# A Nanobody Against a Cation Efflux Cytoplasmic Domain

The target is the cation efflux protein cytoplasmic domain-containing protein from Kutzneria sp. CA-103260, and the binder is a nanobody, with each chain numbered sequentially as shown.

Target sequence: MLEALQASQGLISSEVRGVSVQIEADRVVLHFALWRLTGEVEEDISDMVFELDALRGGHTAVETVIHVGPTDDSWPGRGGRLIYLAKDPAPGW

Starting nanobody sequence: QVQLQESGGGTVQPGGSLKLSCSAAPEGTLRIVTAGWFRQAPGQEREFVAGIRWRSGSTYYADSVKGRFTISRDNAMNAVYLQMNSVKAEDTAVYYCAADLRDLRPPVIRSKIYWGQGTQVTVSS

The predicted pose of the binder on its target:
Amino acid sequence: MLEALQASQGLISSEVRGVSVQIEADRVVLHFALWRLTGEVEEDISDMVFELDALRGGHTAVETVIHVGPTDDSWPGRGGRLIYLAKDPAPGW
Amino acid sequence: QVQLQESGGGTVQPGGSLKLSCSAAPEGTLRIVTAGWFRQAPGQEREFVAGIRWRSGSTYYADSVKGRFTISRDNAMNAVYLQMNSVKAEDTAVYYCAADLRDLRPPVIRSKIYWGQGTQVTVSS
Repeated sequence: MLEALQASQGLISSEVRGVSVQIEADRVVLHFALWRLTGEVEEDISDMVFELDALRGGHTAVETVIHVGPTDDSWPGRGGRLIYLAKDPAPGW
Repeated sequence: QVQLQESGGGTVQPGGSLKLSCSAAPEGTLRIVTAGWFRQAPGQEREFVAGIRWRSGSTYYADSVKGRFTISRDNAMNAVYLQMNSVKAEDTAVYYCAADLRDLRPPVIRSKIYWGQGTQVTVSS
């Protein structure tokens, strides 16, 4: 978890509202809450997940869930361990 | 279930060239976000080789293969290629194709990385 966050720090864009992790026996689920979904942020997230999966040697499946919306009760990632939370809205939003 | 199919593996002499191909046939609402190649030599961990962002076409490479390998894609065929030039003995490995396939159905977007079964590349004189 910490290694994954550190390896991907430069890839988190201003579109990301929050990131949480849910660790299960056979998989790790990364939850993202975004201000908006763009092709660039989608590809940035995918690059980060590829690096995480490669570093773990493929022994633990890594899955991604993207939610466009707030980090409130409607966010599927609210039950995971919060590892990033934006304090201010992205510029112009 | 999505299946990735690698091809093009084989034996090649040091300094030679080989081209690997991967067919990623997404089903339904799935689409490719990124794709890439990884490799694993006996007794070693799987390592990243090359990646390509599907929408932008941007490519990126492990330092050990920069200048020698080229990743490319055919958007219409959902195919990913790895052109291997100036190969070295250390390039001997099983090469795996991987793709991040994203399901864009609301209200949430889910993705999972899918892997091929691998193709052997052997560099020997």

All structures and binding effects described here are computed predictions; none has been measured.

## CDR3 and CDR1 around Ser46 and Phe50

The first variant makes four swaps in CDR3: valine in place of Asp100, alanine in place of Ile109, leucine in place of Lys112 and valine in place of Ile113. In the starting design, Asp100 hydrogen-bonds to the target's Ser46 and touches its Phe50. Ile109 pairs backbone to backbone with target Ile66 and also packs against it, Lys112 lies along target Glu63, and Ile113 sits against target Val49, Phe50 and Asp53. Owing to these swaps, the complex is predicted to weaken greatly, so the starting design remains the working design. The model finds no trustworthy placement for the variant, leaving no new contacts to read. Trimming nonpolar side chains at 109 and 113 may contribute, but the four swaps cannot be separated.

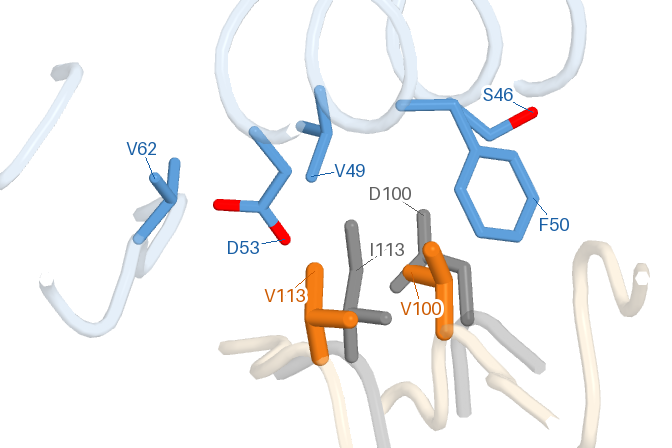
Valine in place of Ile113 and of Asp100, with old side chains gray, new ones orange and target residues, including Ser46, Val49 and Phe50, blue. Dashes in these pictures mark polar contacts in a single prediction; the description keeps to bonds found in a majority of the models.

The next variant places glycine at Thr34 and tyrosine at Gly36, both in CDR1. Thr34 hydrogen-bonds to target Ser46 and packs against Ser46 and Phe50, while Gly36 only grazes Phe50. Under this variant, interaction with the target is predicted to be strongly disfavoured, and neither swap is kept. Again the pose is unreliable. Tyrosine brings a large ring to a position that had no side chain, which may be hard to accommodate, though the pair is not tested apart.

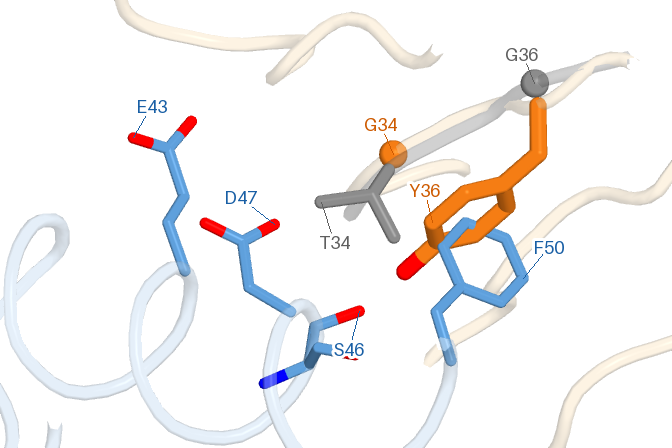
Glycine in place of Thr34 and tyrosine in place of Gly36, laid onto the earlier design's pose near target Ser46, Asp47 and Phe50.

## CDR2 and CDR3 beside the acidic helix and Thr64

This variant combines leucine in place of Arg31, tyrosine in place of Arg53, alanine in place of Val108 and lysine in place of Arg110. Arg31 forms a salt bridge with target Glu42. Arg53 packs against target Glu43 and forms salt bridges with Asp44 and Asp47. Val108 and Arg110 both rest on target Val65. Relative to the working design, predicted binding persists about unchanged, and the swaps are set aside. Leu31 has no steady contact, and Ala108 only brushes Val65 and Ile66, but Lys110 still covers Val65. Tyr53 packs against Glu43 and Asp47 and hydrogen-bonds to Asp47; this polar contact may partly make up for the lost charge.

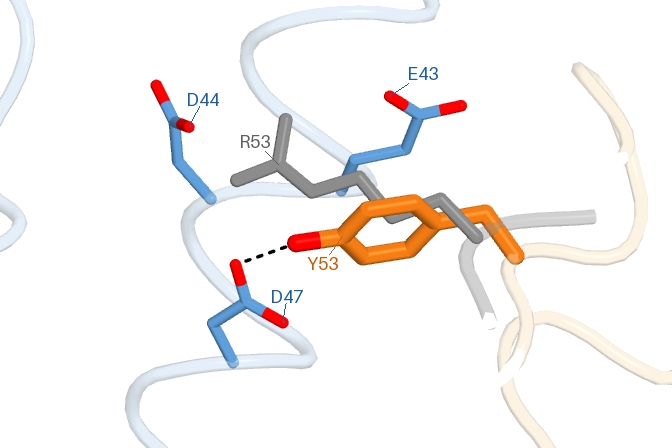
Tyrosine in place of Arg53, beside target Glu43, Asp44 and Asp47.

Two swaps follow: isoleucine in place of Tyr60 in CDR2 and glycine in place of Ser111 in CDR3. Tyr60 hydrogen-bonds to target Asp47, and Ser111 pairs with target Thr64 through backbone alone. Modelling these swaps suggests better binding to the target, and both are carried into the working design. Ile60 makes no steady contact, while Gly111 keeps the backbone pairing. The contacts listed do not explain the gain.

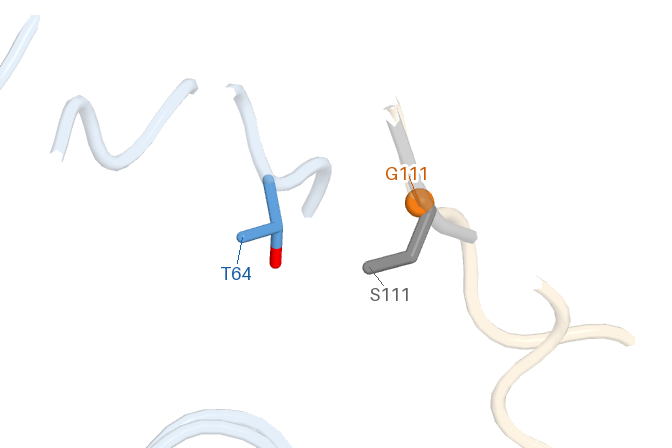
Glycine in place of Ser111, next to target Thr64.

## CDR1 and CDR3 between Ser46 and Thr64

Here alanine takes the place of Thr34, and tyrosine the place of Gly111. Thr34 still holds Ser46 by a hydrogen bond and packs against Ser46 and Phe50; Gly111 offers its backbone to Thr64. Owing to the two swaps, the complex is predicted to weaken, and the working design stands. Ala34 merely skims Ser46 and Phe50. Tyr111 keeps the backbone pairing, packs against target Glu42, Thr64 and Ile66, and hydrogen-bonds to Glu42. Yet the binder's Arg31 loses its salt bridge with that same Glu42, and a hydrogen bond may be a poor exchange for a charge pair.

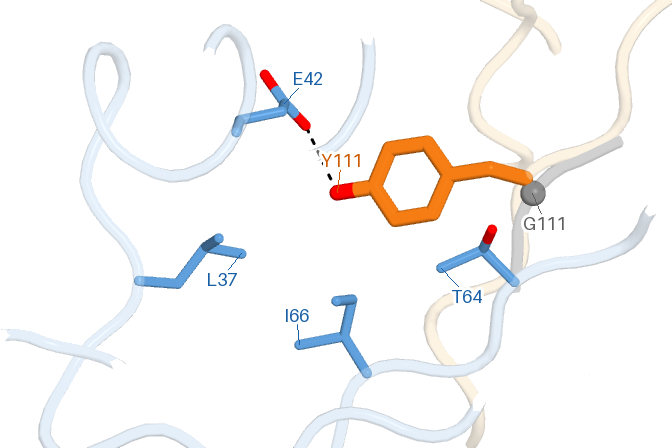
Tyrosine in place of Gly111, among target Leu37, Glu42, Thr64 and Ile66.

The same CDR1 position now receives serine in place of Thr34, together with tyrosine in place of Asp100. Thr34 has the contacts just described, and Asp100 hydrogen-bonds to Ser46 and touches Phe50. Under this variant, interaction with the target is predicted to be favoured, and both swaps join the working design. Ser34 keeps the hydrogen bond but not the packing. Tyr100 spreads over target Ser46, Val49, Phe50 and Thr64 and hydrogen-bonds to Thr64. An aromatic ring suits the nonpolar Val49 and Phe50 better than a charged aspartate does, a plausible source of the gain.

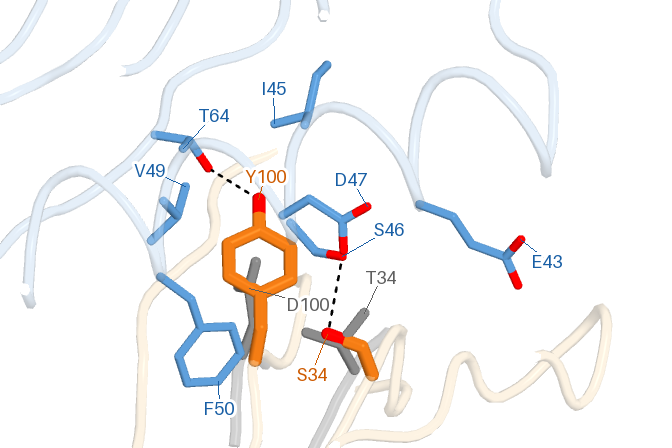
Tyrosine in place of Asp100 and serine in place of Thr34, near target Ser46, Val49, Phe50 and Thr64.

Four swaps come next: tyrosine in place of Arg55, serine in place of Tyr100, methionine in place of Val108 and threonine in place of Ile109. Arg55 packs against target Gly39, forms a salt bridge with Glu43 and hydrogen-bonds to Glu43 through its backbone. Tyr100 covers the patch just described, Val108 sits on Val65, and Ile109 packs against Leu37 and Ile66 while pairing with Ile66 by backbone. Relative to the working design, binding is predicted to deteriorate sharply, so all four are dropped. No dependable pose emerges. Serine is too small to replace tyrosine's broad contact, but the other swaps may share the blame.

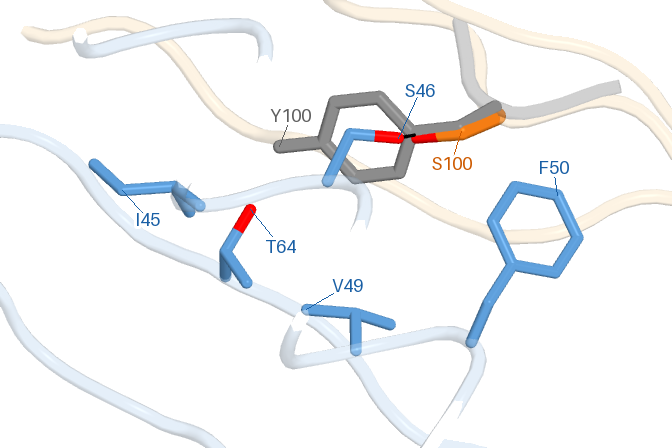
Serine in place of Tyr100, facing target Ser46, Val49, Phe50 and Thr64.

## CDR1 and CDR2 along Glu42 and Glu43

In this variant, arginine replaces Val33 and tyrosine replaces Ile109. Val33 packs against target Glu42, Glu43 and Ser46; Ile109 has the Leu37 and Ile66 contacts already noted. Modelling the pair suggests poorer binding to the target, and the working design is unchanged. Tyr109 reproduces the contacts of Ile109, and Arg33 forms a salt bridge with Glu42. Meanwhile, the binder's Arg53 loses salt bridges with Glu43 and Asp44. One more positive charge may compete for the same acids instead of adding to the hold.

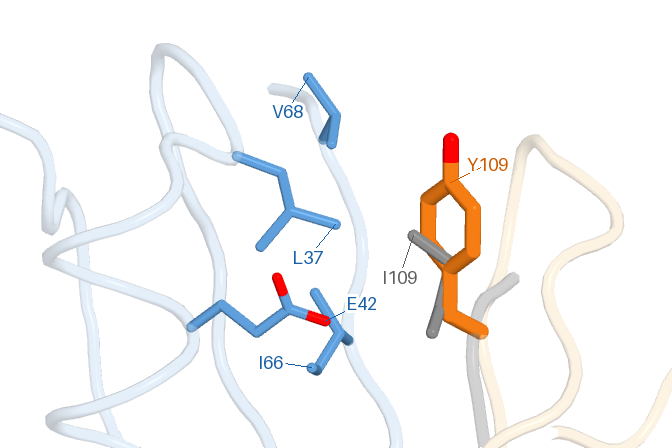
Tyrosine in place of Ile109, against target Leu37, Glu42, Ile66 and Val68.

Isoleucine in place of Arg55 is now paired with glycine in place of Ala99. Arg55 keeps its packing on Gly39 and both its links to Glu43, while Ala99 makes only slight contact with Phe50. Owing to these swaps, the complex is predicted to stay about as strong as before, and neither is adopted. Ile55 loses the salt bridge but keeps the packing and the backbone hydrogen bond, and Gly99 still grazes Phe50. The surviving contacts may be enough to hold this edge.

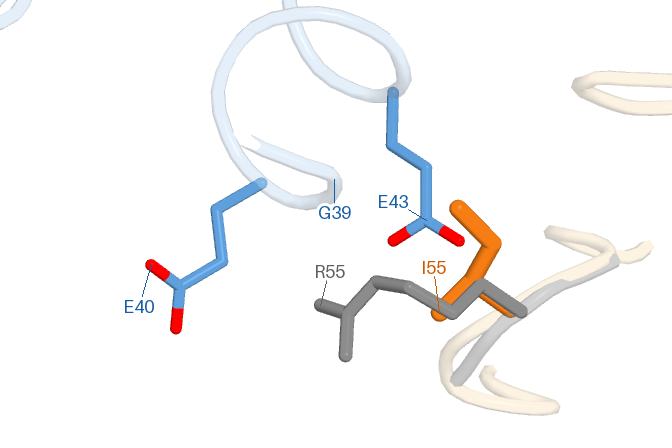
Isoleucine in place of Arg55, over target Gly39, Glu40 and Glu43.

The neighbouring pair is then altered, with arginine in place of Trp54 and tryptophan in place of Arg55. Trp54 has only passing contact with Glu43, and Arg55 is as before. Under this variant, interaction with the target is predicted to be disfavoured, and the working design is retained. Arg54 is just as marginal. Trp55 packs against Gly39 and Glu43 and keeps the backbone hydrogen bond. Elsewhere, Arg53 loses its salt bridge with Asp44 and Tyr100 its packing against Phe50. Because isoleucine at 55 also lacks the charge at little predicted cost, these distant losses are the likelier cause.

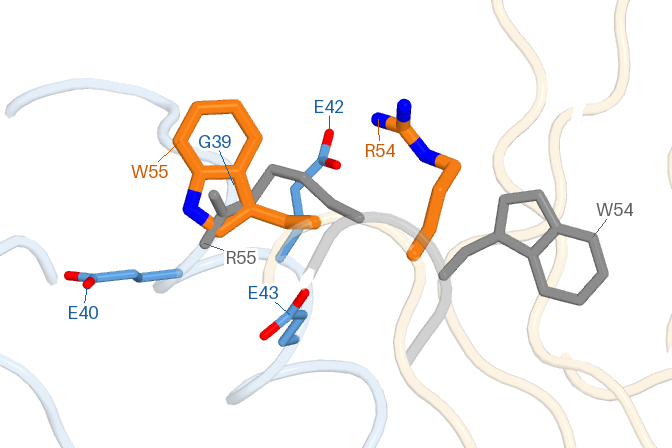
Tryptophan in place of Arg55 and arginine in place of Trp54, near target Gly39, Glu42 and Glu43.

## CDR3 along Val65, Ile66 and His67

A four-part variant brings methionine in place of Ala35, glutamate in place of Val108, valine in place of Ile109 and tyrosine in place of Arg110. Ala35 has no steady contact, Val108 rests on Val65, Ile109 packs against Leu37 and Ile66 while pairing with Ile66, and Arg110 brushes Thr64 and Val65. Relative to the working design, binding is predicted to improve, and all four swaps are carried forward. Met35 grazes Phe50, Val109 keeps only the backbone pairing, and Tyr110 packs against Val65. Glu108 reaches target Val65, His67 and Pro76 and hydrogen-bonds to His67. That polar match may help, though the gain belongs to the group.

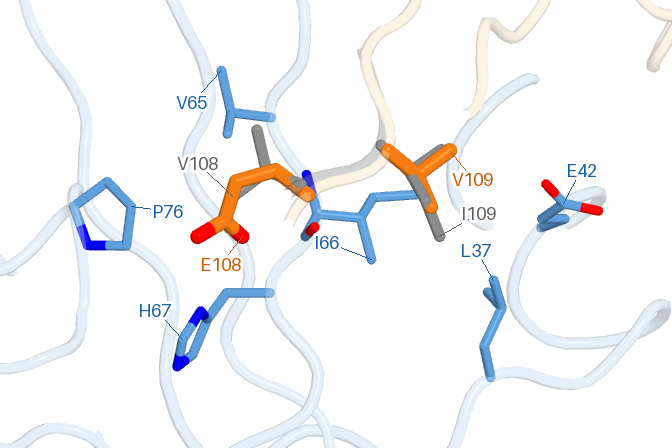
Valine in place of Ile109 and glutamate in place of Val108, beside target Val65, Ile66, His67 and Pro76.

Tyrosine now returns in place of Ile60, alongside glycine in place of Pro107. Neither old residue has a steady target contact. Modelling the two swaps suggests roughly unchanged binding to the target, and they are not kept. Tyr60 only skims Asp47 and Phe50, and Gly107 touches nothing. Both positions seem to contribute little directly.

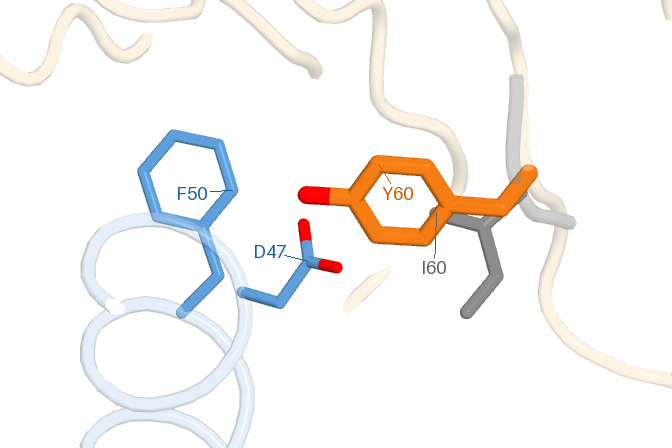
Tyrosine in place of Ile60, near target Asp47 and Phe50.

Two starting residues reappear together: threonine in place of Ser34 and valine in place of Glu108. Ser34 hydrogen-bonds to Ser46, and Glu108 engages Val65, His67 and Pro76. Owing to this exchange, the complex is predicted to hold about as well as before; the working design keeps its serine and glutamate. Thr34 retains the hydrogen bond and adds packing against Phe50. Val108 keeps only Val65, while the binder's Tyr110 shifts to pack against and hydrogen-bond to target Glu63. These new contacts may offset the loss of His67.

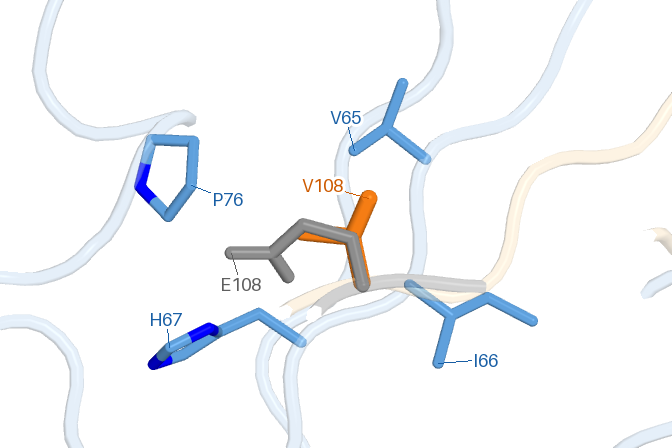
Valine in place of Glu108, beside target Val65, Ile66, His67 and Pro76.

## CDR1, CDR2 and CDR3 from Glu43 to Thr64

This variant sets phenylalanine in place of Met35, leucine in place of Arg53, tyrosine in place of Ala98 and proline in place of Gly111. Met35 grazes Phe50, Arg53 packs against Glu43 and forms a salt bridge with Asp47, Ala98 packs against Phe50, and Gly111 hydrogen-bonds to Thr64 through its backbone. Under this variant, interaction with the target is predicted to be strongly disfavoured, and nothing is kept. The modelled pose cannot be relied on. Proline restricts backbone hydrogen bonding, which may matter at 111, but no single swap is isolated.

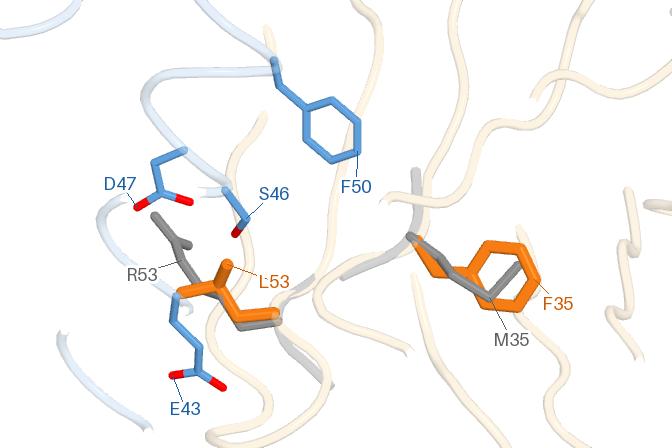
Leucine in place of Arg53 and phenylalanine in place of Met35, laid onto the earlier design's pose near target Glu43, Asp47 and Phe50.

Four smaller side chains are tried together: glycine in place of Ser34, asparagine in place of Arg55, glycine in place of Ser56 and aspartate in place of Glu108. Ser34, Arg55 and Glu108 have their earlier contacts, and Ser56 hydrogen-bonds to Glu43 through both backbone and side chain. Relative to the working design, predicted binding remains about level, and the swaps are set aside. Gly34 only brushes Ser46 and Phe50. Asn55 and Gly56 keep their backbone hydrogen bonds to Glu43, and Asp108 still packs against Val65 and His67 and hydrogen-bonds to His67. The persistence of these polar links may explain the tolerance.

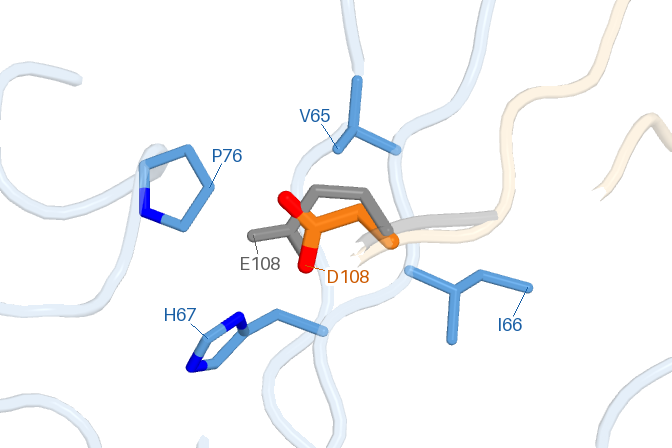
Aspartate in place of Glu108, beside target Val65, His67 and Pro76.

## CDR3 and CDR1 from Phe50 to Ile66

Next come asparagine in place of Tyr100, isoleucine in place of Val109, arginine in place of Tyr110 and serine in place of Gly111. Tyr100 covers Ser46, Val49, Phe50 and Thr64; Val109 pairs with Ile66, Tyr110 packs against Val65, and Gly111 holds Thr64 by backbone. Modelling these swaps suggests much poorer binding to the target, and the working design stays. Ile109 regains packing on Leu37 and Ile66, Arg110 still covers Val65, and Ser111 still pairs with Thr64. Asn100, however, only grazes Val49. Losing the aromatic contact is the likeliest reason, though not an isolated one.

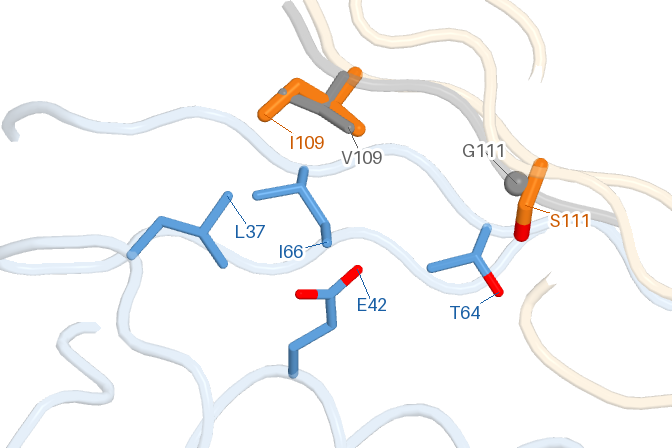
Isoleucine in place of Val109 and serine in place of Gly111, near target Leu37, Glu42, Thr64 and Ile66.

Isoleucine in place of Val33 is joined by phenylalanine in place of Ile113. Val33 packs against Glu42 and Glu43, and Ile113 against Val49, Phe50 and Asp53. Owing to the two swaps, the complex is predicted to stay much as it was, and neither is taken up. Ile33 keeps Glu42 only. Phe113 packs against Val49, Phe50 and target Leu55 and pairs by backbone with Val62. Both new side chains remain nonpolar, which may be why little changes.

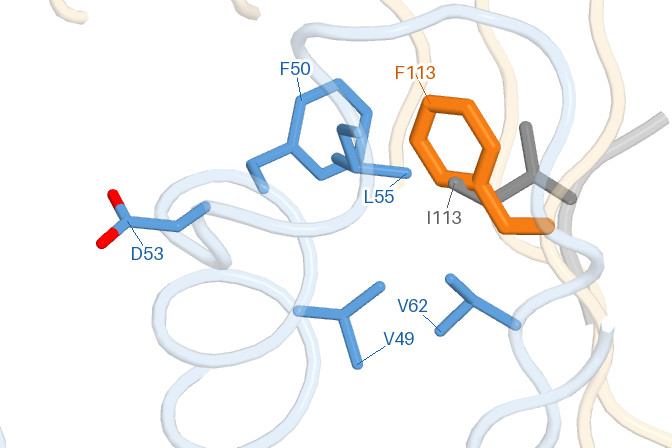
Phenylalanine in place of Ile113, among target Val49, Phe50, Asp53, Leu55 and Val62.

Another four-part variant has tyrosine in place of Ser56, isoleucine in place of Tyr100, glycine in place of Val109 and tryptophan in place of Tyr110. Ser56 hydrogen-bonds to Glu43, and the three CDR3 residues have the contacts given above. Under this variant, interaction with the target is predicted to be strongly disfavoured, so the working design is kept. No credible pose results. Isoleucine is nonpolar but lacks tyrosine's ring and hydroxyl, a possible factor among four.

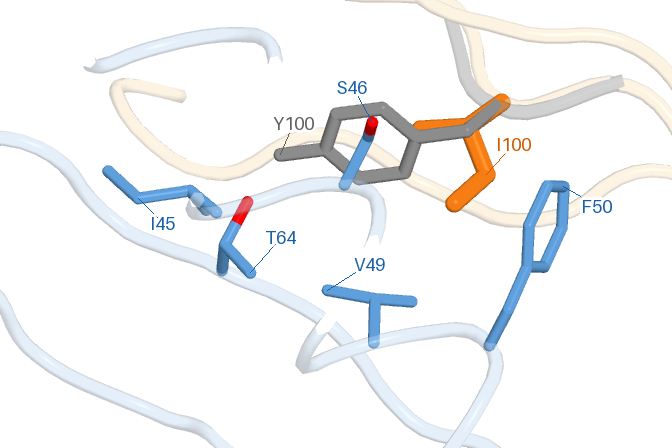
Isoleucine in place of Tyr100, laid onto the earlier design's pose near target Ser46, Val49, Phe50 and Thr64.

Glycine in place of Val33 accompanies lysine in place of Gly111. Val33 packs against Glu42 and Glu43, and Gly111 hydrogen-bonds to Thr64 by backbone. Relative to the working design, binding is predicted to deteriorate greatly, and both swaps are rejected. The model gives no reliable placement. Glycine at 33 has no side chain to cover the two glutamates, and this may contribute, but lysine's share is unknown.

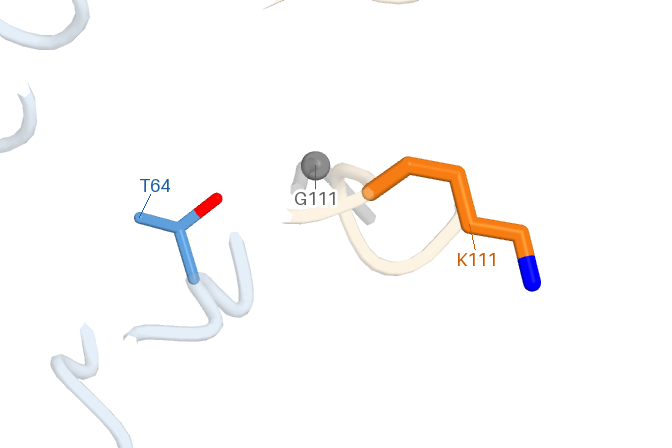
Lysine in place of Gly111, next to target Thr64.

## The complete interface

The best design is the working design with Ser34, Met35, Ile60, Tyr100, Glu108, Val109, Tyr110 and Gly111. Its binding is predicted to be far better than that of the starting design.

Final nanobody sequence: QVQLQESGGGTVQPGGSLKLSCSAAPEGTLRIVSMGWFRQAPGQEREFVAGIRWRSGSTIYADSVKGRFTISRDNAMNAVYLQMNSVKAEDTAVYYCAAYLRDLRPPEVYGKIYWGQGTQVTVSS

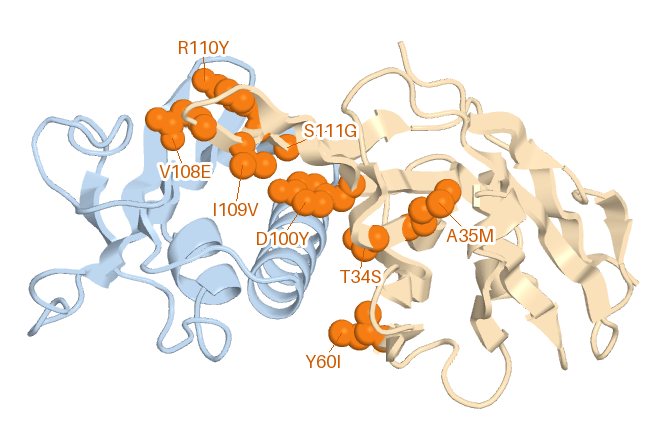
The whole final complex, with the target pale blue, the binder pale orange and the side chains that differ from the start shown as orange spheres.

## What this target wants from a binder

The predictions favor a large aromatic residue at 100, where tyrosine covers target Val49 and Phe50 and reaches Thr64. Serine, asparagine and isoleucine there all accompany large predicted losses, though always with other swaps. Nearby, 113 suits a nonpolar side chain: isoleucine and phenylalanine fare alike.

Against the acidic helix, arginines at 53, 55 and 102 supply matching charge. Position 55 tolerates isoleucine or asparagine, since its backbone still holds Glu43, and 53 may accept tyrosine. At 33, valine or isoleucine is favored; arginine and glycine appear only in weaker variants. Position 34 suits small residues, with serine or threonine reaching Ser46.

Along the strand, 109 and 111 serve mainly through their backbones. Valine or isoleucine suits 109, and glycine is the favored choice at 111, where tyrosine, proline and lysine all appear in weaker variants. Glutamate or aspartate at 108 can engage His67, but valine may serve about as well. The main things to avoid are losing the ring at 100 and crowding 111.